Substitutions in a nanobody designed against ribonuclease VapC

The target is an archaeal ribonuclease VapC, or possibly one domain of it: MLVDSFAWLEYFMGTEKGERVKEVVESNIKLYTSPIVIAEIYSKSLRTDGRAEERRDFIVKRCAIIPIDEEIAVESAKIHAEAKKSMGDFGLADAFVLASARFKNVKVLTGDPHFKDFLESIML

The starting nanobody, numbered sequentially like the target, is: EVQLVESGGGLVQPGGSLRLSCAASGFYMSPFHMSWVRQAPGKGLEWIGRIGFFGRTEYNPSLKSLVTISRDNSKNTLYLQMNSLRAEDTATYYCARHAAAGLEMDYWGQGTTVTVSS

Predicted complex (target, then binder):
Amino acid sequence: MLVDSFAWLEYFMGTEKGERVKEVVESNIKLYTSPIVIAEIYSKSLRTDGRAEERRDFIVKRCAIIPIDEEIAVESAKIHAEAKKSMGDFGLADAFVLASARFKNVKVLTGDPHFKDFLESIML
Amino acid sequence: EVQLVESGGGLVQPGGSLRLSCAASGFYMSPFHMSWVRQAPGKGLEWIGRIGFFGRTEYNPSLKSLVTISRDNSKNTLYLQMNSLRAEDTATYYCARHAAAGLEMDYWGQGTTVTVSS
């Protein structure tokens, strides 16, 4: 399972949706992350409470990192181009997360409504 | 507009081989699951197999040894290689796109007809 930035933030903030993420994080389920997710969490943490390094360390110890190579980058671009036909605000970062999950054949745990129309999403 | 156009059908002898093509336009094929489906005369639809993300394939177990599905993303084209053809492989062959949010096929081609006969 790939945990996206939305899900990680809910987990770290201890929200109601974060409790569902906690159940997954504290299980034996194989978790993945992306450099994009790490970057988003790190940036958000620097801009809020400064706990960026603590959160990065937790994520990289709990998750296997899916590297972004040229194959994932090109597939992300195609996903992005297709998704923007119906969701004009679908971000390229979302496309990278989705392509990475597809590469490992895993689902994305997220609360971001942009993902609701994809088979591989698990909505919080 | 989304279009799928099958080609490569025709008459083949038993034991022969054939490669069907499905050209896609109006969308990029690689972010979608794509299937081949056939319909023999007077019969229902039979799923042959699917190609998905990063080229992963899944086949109908009864056909797995006889068929290979491939895709050329640079040509936006899906292929079906069929070997050791038999009279019961006579059918109209369709390619179809699966919806992004569901398992249903939302767009179908017109089909190409394969006849296996002496």

All structures and effects described here are computed predictions, not measurements, and real binding may differ.

The starting nanobody is the first template, meaning the best design so far, on which a variant is built and against which it is judged. Its F27, in CDR1, only grazes target E82 and K85. Does F27A leave the affinity intact?

Result: No, predicted affinity drops sharply, and the nanobody can no longer be placed reliably on the target. Such light contacts do not explain the loss, so the ring may instead support the shape of CDR1.

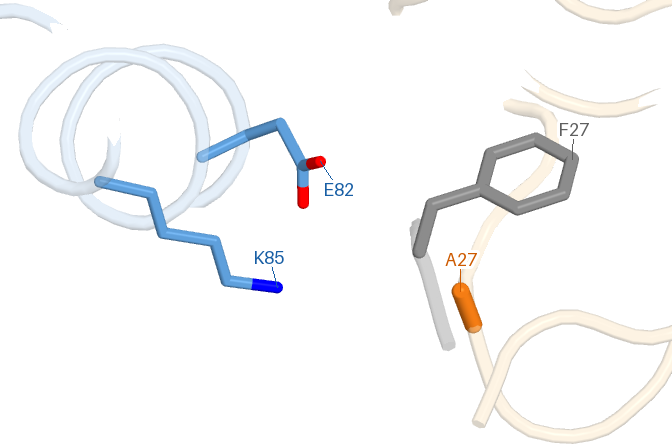
F27A is shown with the old side chain in gray, the new one in orange, and target E82 and K85 in blue. Dashes in these pictures mark polar contacts in a single prediction; some don't hold up in repeat predictions, and the text doesn't count them.

Binder S30, also in CDR1, makes a hydrogen bond to target E75. Would you keep the S30K variant, with its long, positive side chain, or drop it?

Result: Drop it; predicted binding suffers badly, and no dependable complex emerges. Lysine can pair with glutamate in principle, but it may be too long to replace serine's bond, and target K78 could repel it.

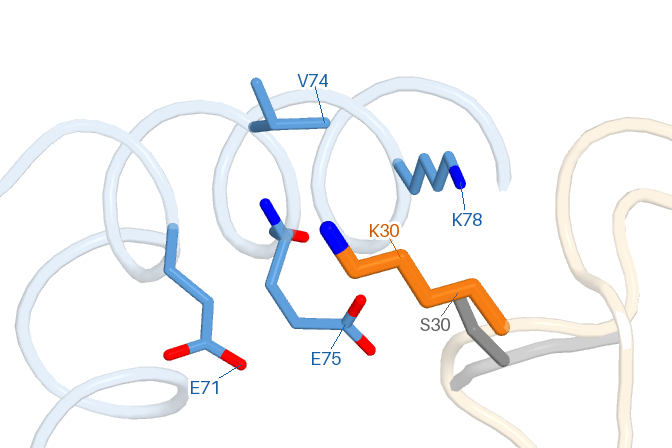
S30K is overlaid on the template's pose beside target E71, V74, E75 and K78.

S30E replaces the same serine, the partner of target E75, with a negative side chain. Is binding preserved in this variant?

Result: No, it is predicted to be greatly reduced, with the binding geometry left uncertain. Repulsion from target E75 is plausible, but since both charges fail, the small size of serine probably matters too.

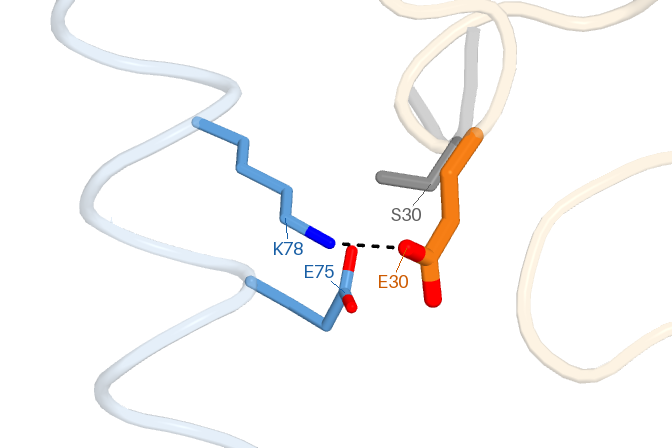
S30E appears with target E75 and K78.

Binder A99, in CDR3, has no consistent contact with the target. Would the A99K variant bind better or worse than the template?

Result: Far worse, by prediction, and without a settled position on the target. The contacts offer no explanation, though a long, charged side chain might disturb the way CDR3 folds.

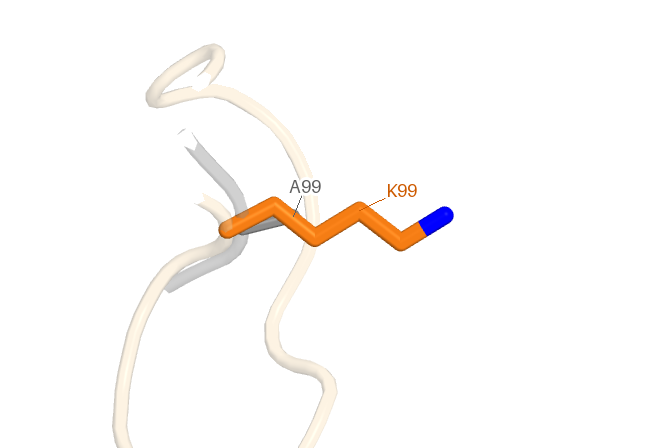
A99K is overlaid on the template's pose, with no target residue near enough to draw.

Binder F32, in CDR1, rests against target E82. Does F32Y, which adds a hydroxyl to the ring, leave the affinity intact?

Result: No, predicted affinity drops, and the arrangement of the complex becomes unclear. The ring tip may lack the room or the hydrogen-bond partner that a hydroxyl needs.

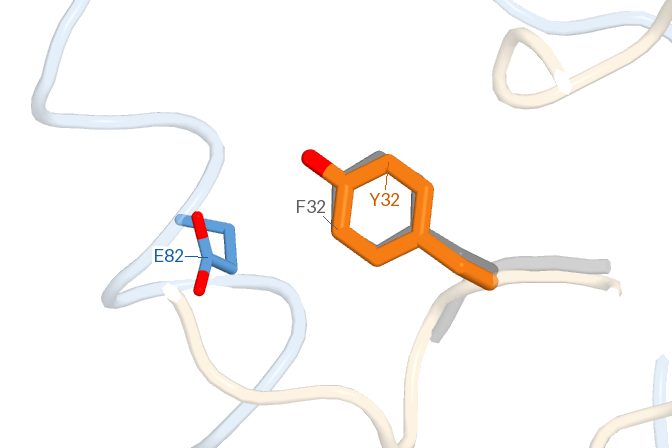
F32Y is laid onto the template's pose next to target E82.

Binder F54, in CDR2, nestles among target E71, E75, R102 and F103, all in helices. Would you keep the F54Y variant or drop it?

Result: Drop it; modelled binding suffers greatly, and no trustworthy placement remains. Charged residues have hydrocarbon stems that can cradle a ring, and a hydroxyl may be costly to bury among them.

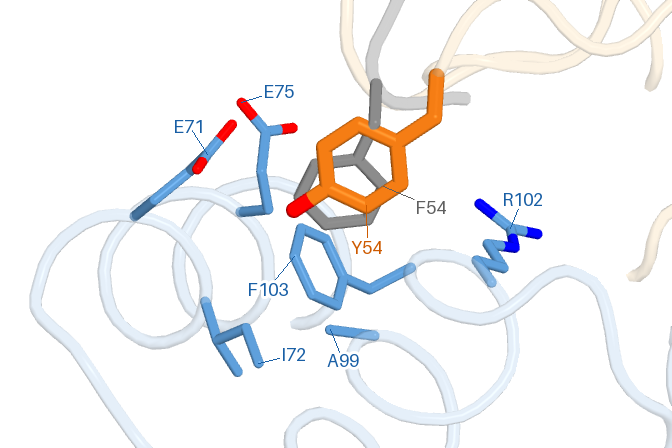
F54Y is shown among target E71, I72, E75, A99, R102 and F103.

Binder R56, in CDR2, hydrogen-bonds to the backbone of target R102 and F103 and lies against target N105. Is binding preserved in the R56V variant?

Result: No, it is expected to be much weaker, and the model cannot settle on a complex. Valine's short side chain has no hydrogen-bond donor, so those backbone bonds are presumably lost.

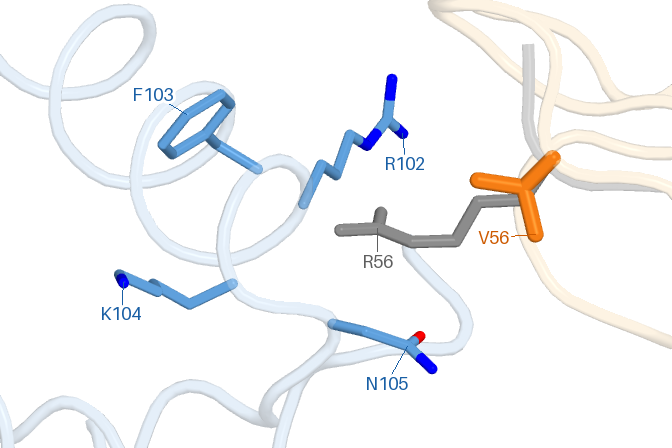
R56V is overlaid on the template's pose near target R102, F103, K104 and N105.

Binder F53, in CDR2, leans on target R102. Would the F53Q variant, with a polar amide in place of the ring, bind better or worse than the template?

Result: Much worse in the prediction, with no reliable docking. An aromatic face is a good partner for arginine, and flexible glutamine probably cannot supply the same surface.

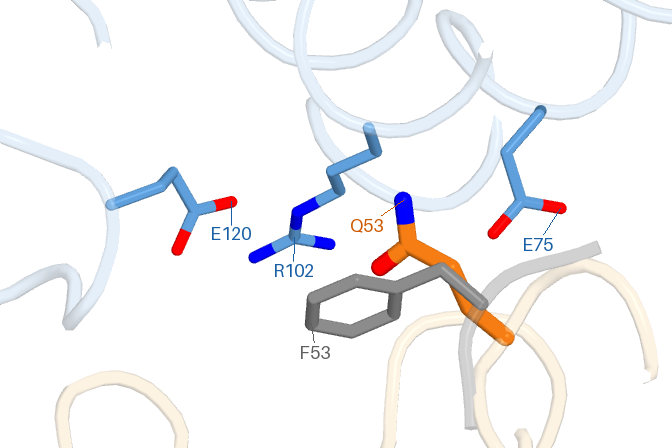
F53Q is laid onto the template's pose with target E75, R102 and E120.

Binder Y28, in CDR1, touches target E82 and also hydrogen-bonds to it through its own backbone. Does Y28K leave the affinity intact?

Result: No, computed affinity falls steeply, and the new contacts cannot be read with confidence. The ring's packing seems to be worth more than a positive charge near the glutamate.

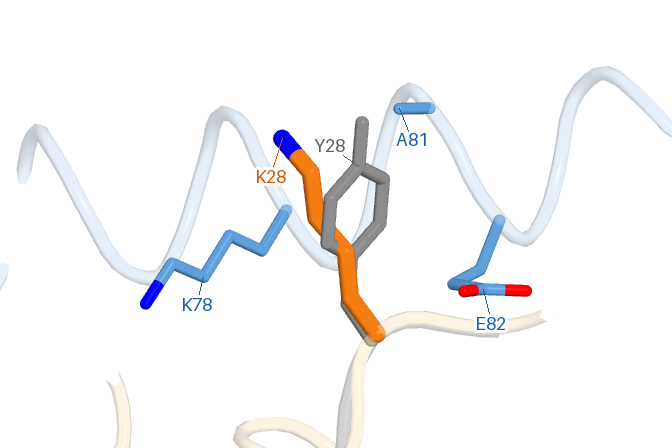
Y28K is overlaid on the template's pose beside target K78, A81 and E82.

F54M puts a flexible, nonpolar chain where the binder's ring meets target E71, E75, R102 and F103. Would you keep this variant or drop it?

Result: Drop it; predicted binding suffers heavily, and the nanobody's position is uncertain. With tyrosine also failing here, the site appears to need the shape of phenylalanine as well as its nonpolar character.

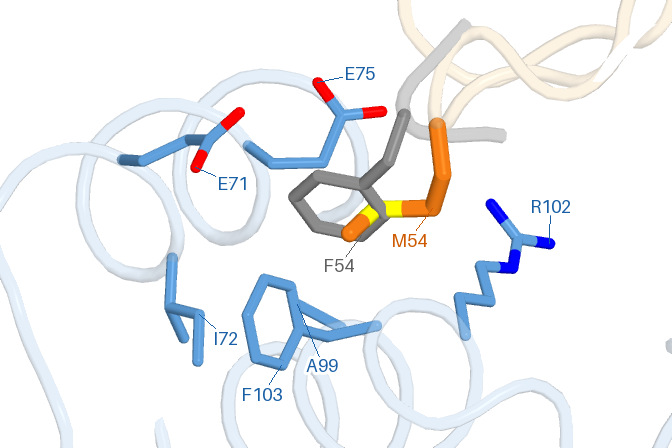
F54M is laid onto the template's pose among target E71, I72, E75, A99, R102 and F103.

Y28F removes the hydroxyl from the CDR1 ring that sits against target E82. Is binding preserved in this variant?

Result: Preserved and improved, according to the prediction, so this variant becomes the template. Binder F28 keeps both the packing and the backbone hydrogen bond with target E82, and it also meets target K78. Taken with Y28K, this suggests that the ring is the useful part and fits the stems of these residues better without a hydroxyl.

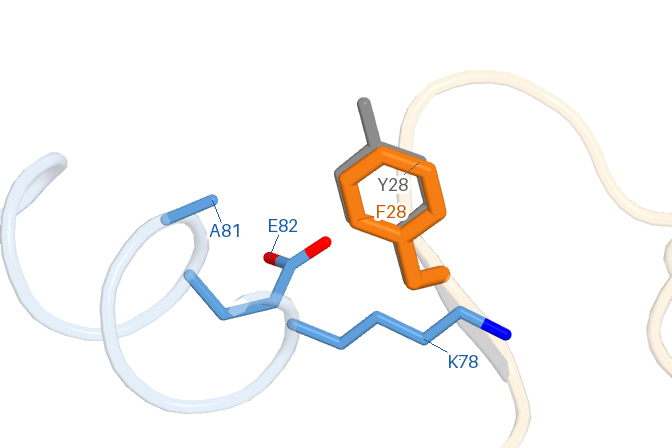
Y28F appears with target K78, A81 and E82.

Binder P31, in CDR1, sits against target K78 and I79, while its backbone hydrogen-bonds to target R102. Would the P31V variant bind better or worse than the template?

Result: Better, as modelled, and P31V joins Y28F in the template. Valine retains these contacts and reaches target E82 as well, although binder F53 loses a contact with target E120. The branched side chain may cover the helix surface more fully, or removing proline may let the loop relax.

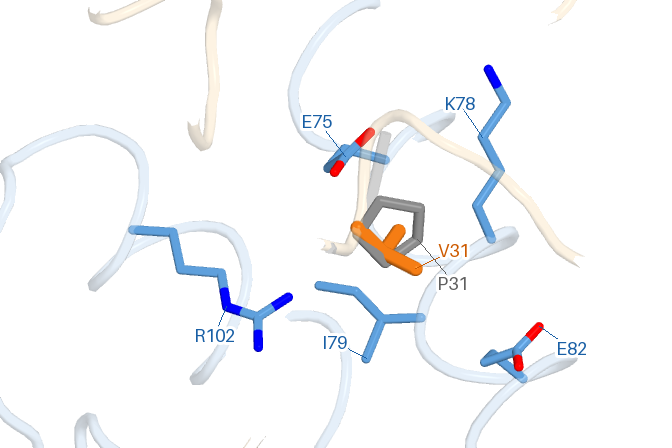
P31V is shown with target E75, K78, I79, E82 and R102.

Binder A100, in CDR3, forms a backbone-to-backbone hydrogen bond with target L119. Does the much bulkier A100F substitution leave the affinity intact?

Result: Predicted affinity actually increases, and A100F is carried into the template. The ring lies against target I79, E82, A83 and F118. The backbone bond to target L119 shifts to binder A101, which also gains contact with target F118, and binder V31 now touches target E75. The likely reason for the gain is that phenylalanine fills a partly hydrophobic hollow that alanine leaves empty.

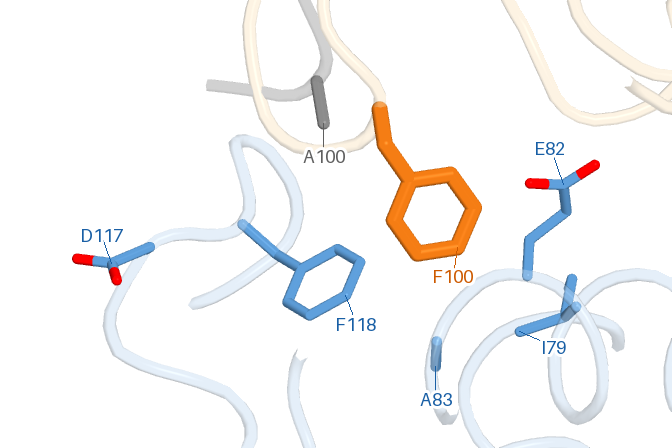
A100F is shown among target I79, E82, A83, D117 and F118.

F100M exchanges that ring, which contacts target I79, E82, A83 and F118, for a slimmer nonpolar chain. Would you keep this variant or drop it?

Result: Drop it; predicted binding suffers. Methionine still meets target E82 and F118 but no longer I79 or A83, and binder A101 loses its backbone bond to target L119. Like alanine, it seems to fill the space less well than the ring.

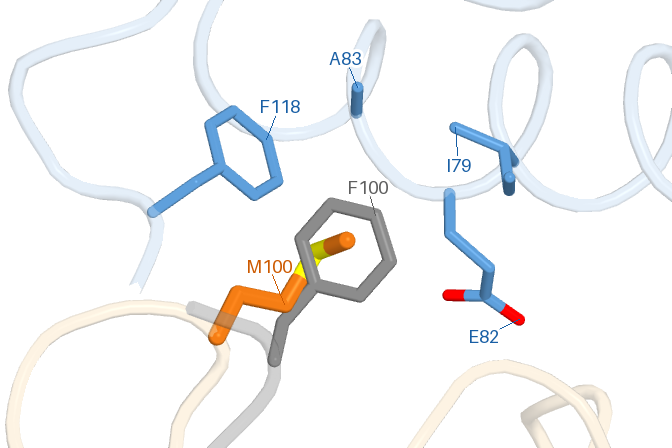
F100M appears with target I79, E82, A83 and F118.

R56Y places an aromatic side chain where the binder's arginine bonds to the backbone of target R102 and F103 and touches N105. Is binding preserved in this variant?

Result: No, it is predicted to be reduced. Tyrosine keeps the bond to target F103 and the contact with N105, but not the bond to R102. Over in CDR1, binder G26 loses its backbone bond to target K85, and binder F28 loses its hold on target E82. Arginine's reach and multiple donors, which neither tyrosine nor valine matches, may help seat the whole nanobody.

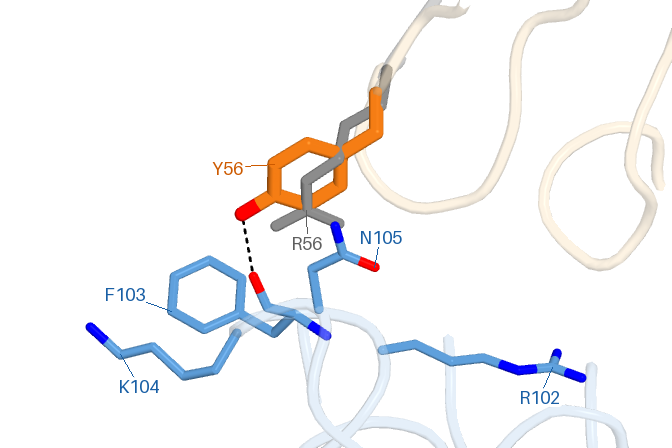
R56Y is shown beside target R102, F103, K104 and N105.

Binder L103, in CDR3, rests on target L119. Would the L103F variant bind better or worse than the template?

Result: Neither; predicted binding is about the same, and the template keeps its leucine. The new ring also rests on target L119, suggesting that either nonpolar side chain serves this contact.

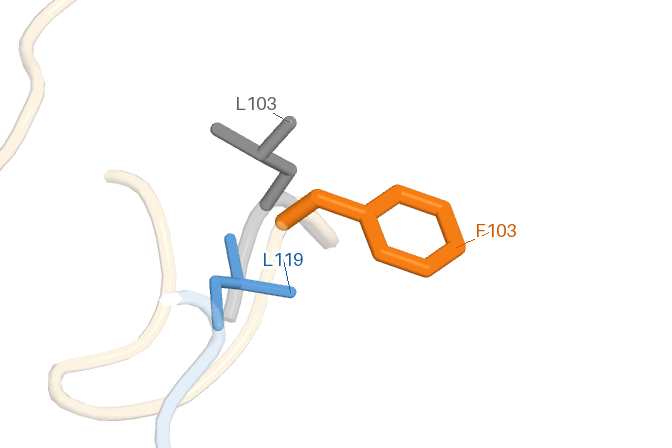
L103F appears next to target L119.

The best design overall is Y28F/P31V/A100F, which has a confidently modelled interface and is predicted to bind far better than the starting nanobody. Its sequence is: EVQLVESGGGLVQPGGSLRLSCAASGFFMSVFHMSWVRQAPGKGLEWIGRIGFFGRTEYNPSLKSLVTISRDNSKNTLYLQMNSLRAEDTATYYCARHAFAGLEMDYWGQGTTVTVSS

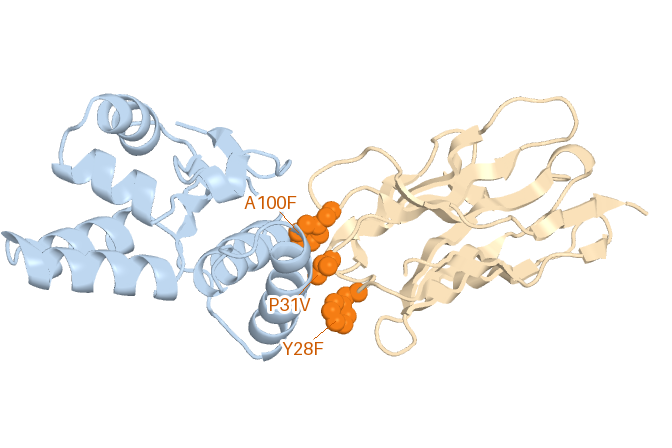
The whole final complex is shown with the target in pale blue, the binder in pale orange and the Y28F/P31V/A100F side chains as orange spheres.

On this face of VapC, the predictions favor nonpolar side chains laid against the helices, even where the target's residues are charged. In CDR1, that means phenylalanine at binder positions 28 and 32 and valine at 31, together covering target E75, K78, I79 and E82, with binder F27 retained as a possible support for the loop. In CDR2, it means F53 and F54 around target R102. In CDR3, it means phenylalanine at 100 to span target I79, A83 and F118, while binder position 103 accepts leucine or phenylalanine.

The favored polar contacts are specific: a small serine at binder position 30 for target E75, arginine at 56 for the backbone of target R102 and F103, and backbone hydrogen bonds from binder G26, F28, V31 and A101. The predictions argue against ring hydroxyls at binder positions 28, 32 and 54, against trading the interface rings for flexible chains, and against lysine at 28, 30 or 99 or glutamate at 30. In these variants, fit appears to count for more than placing an opposite charge near a target glutamate.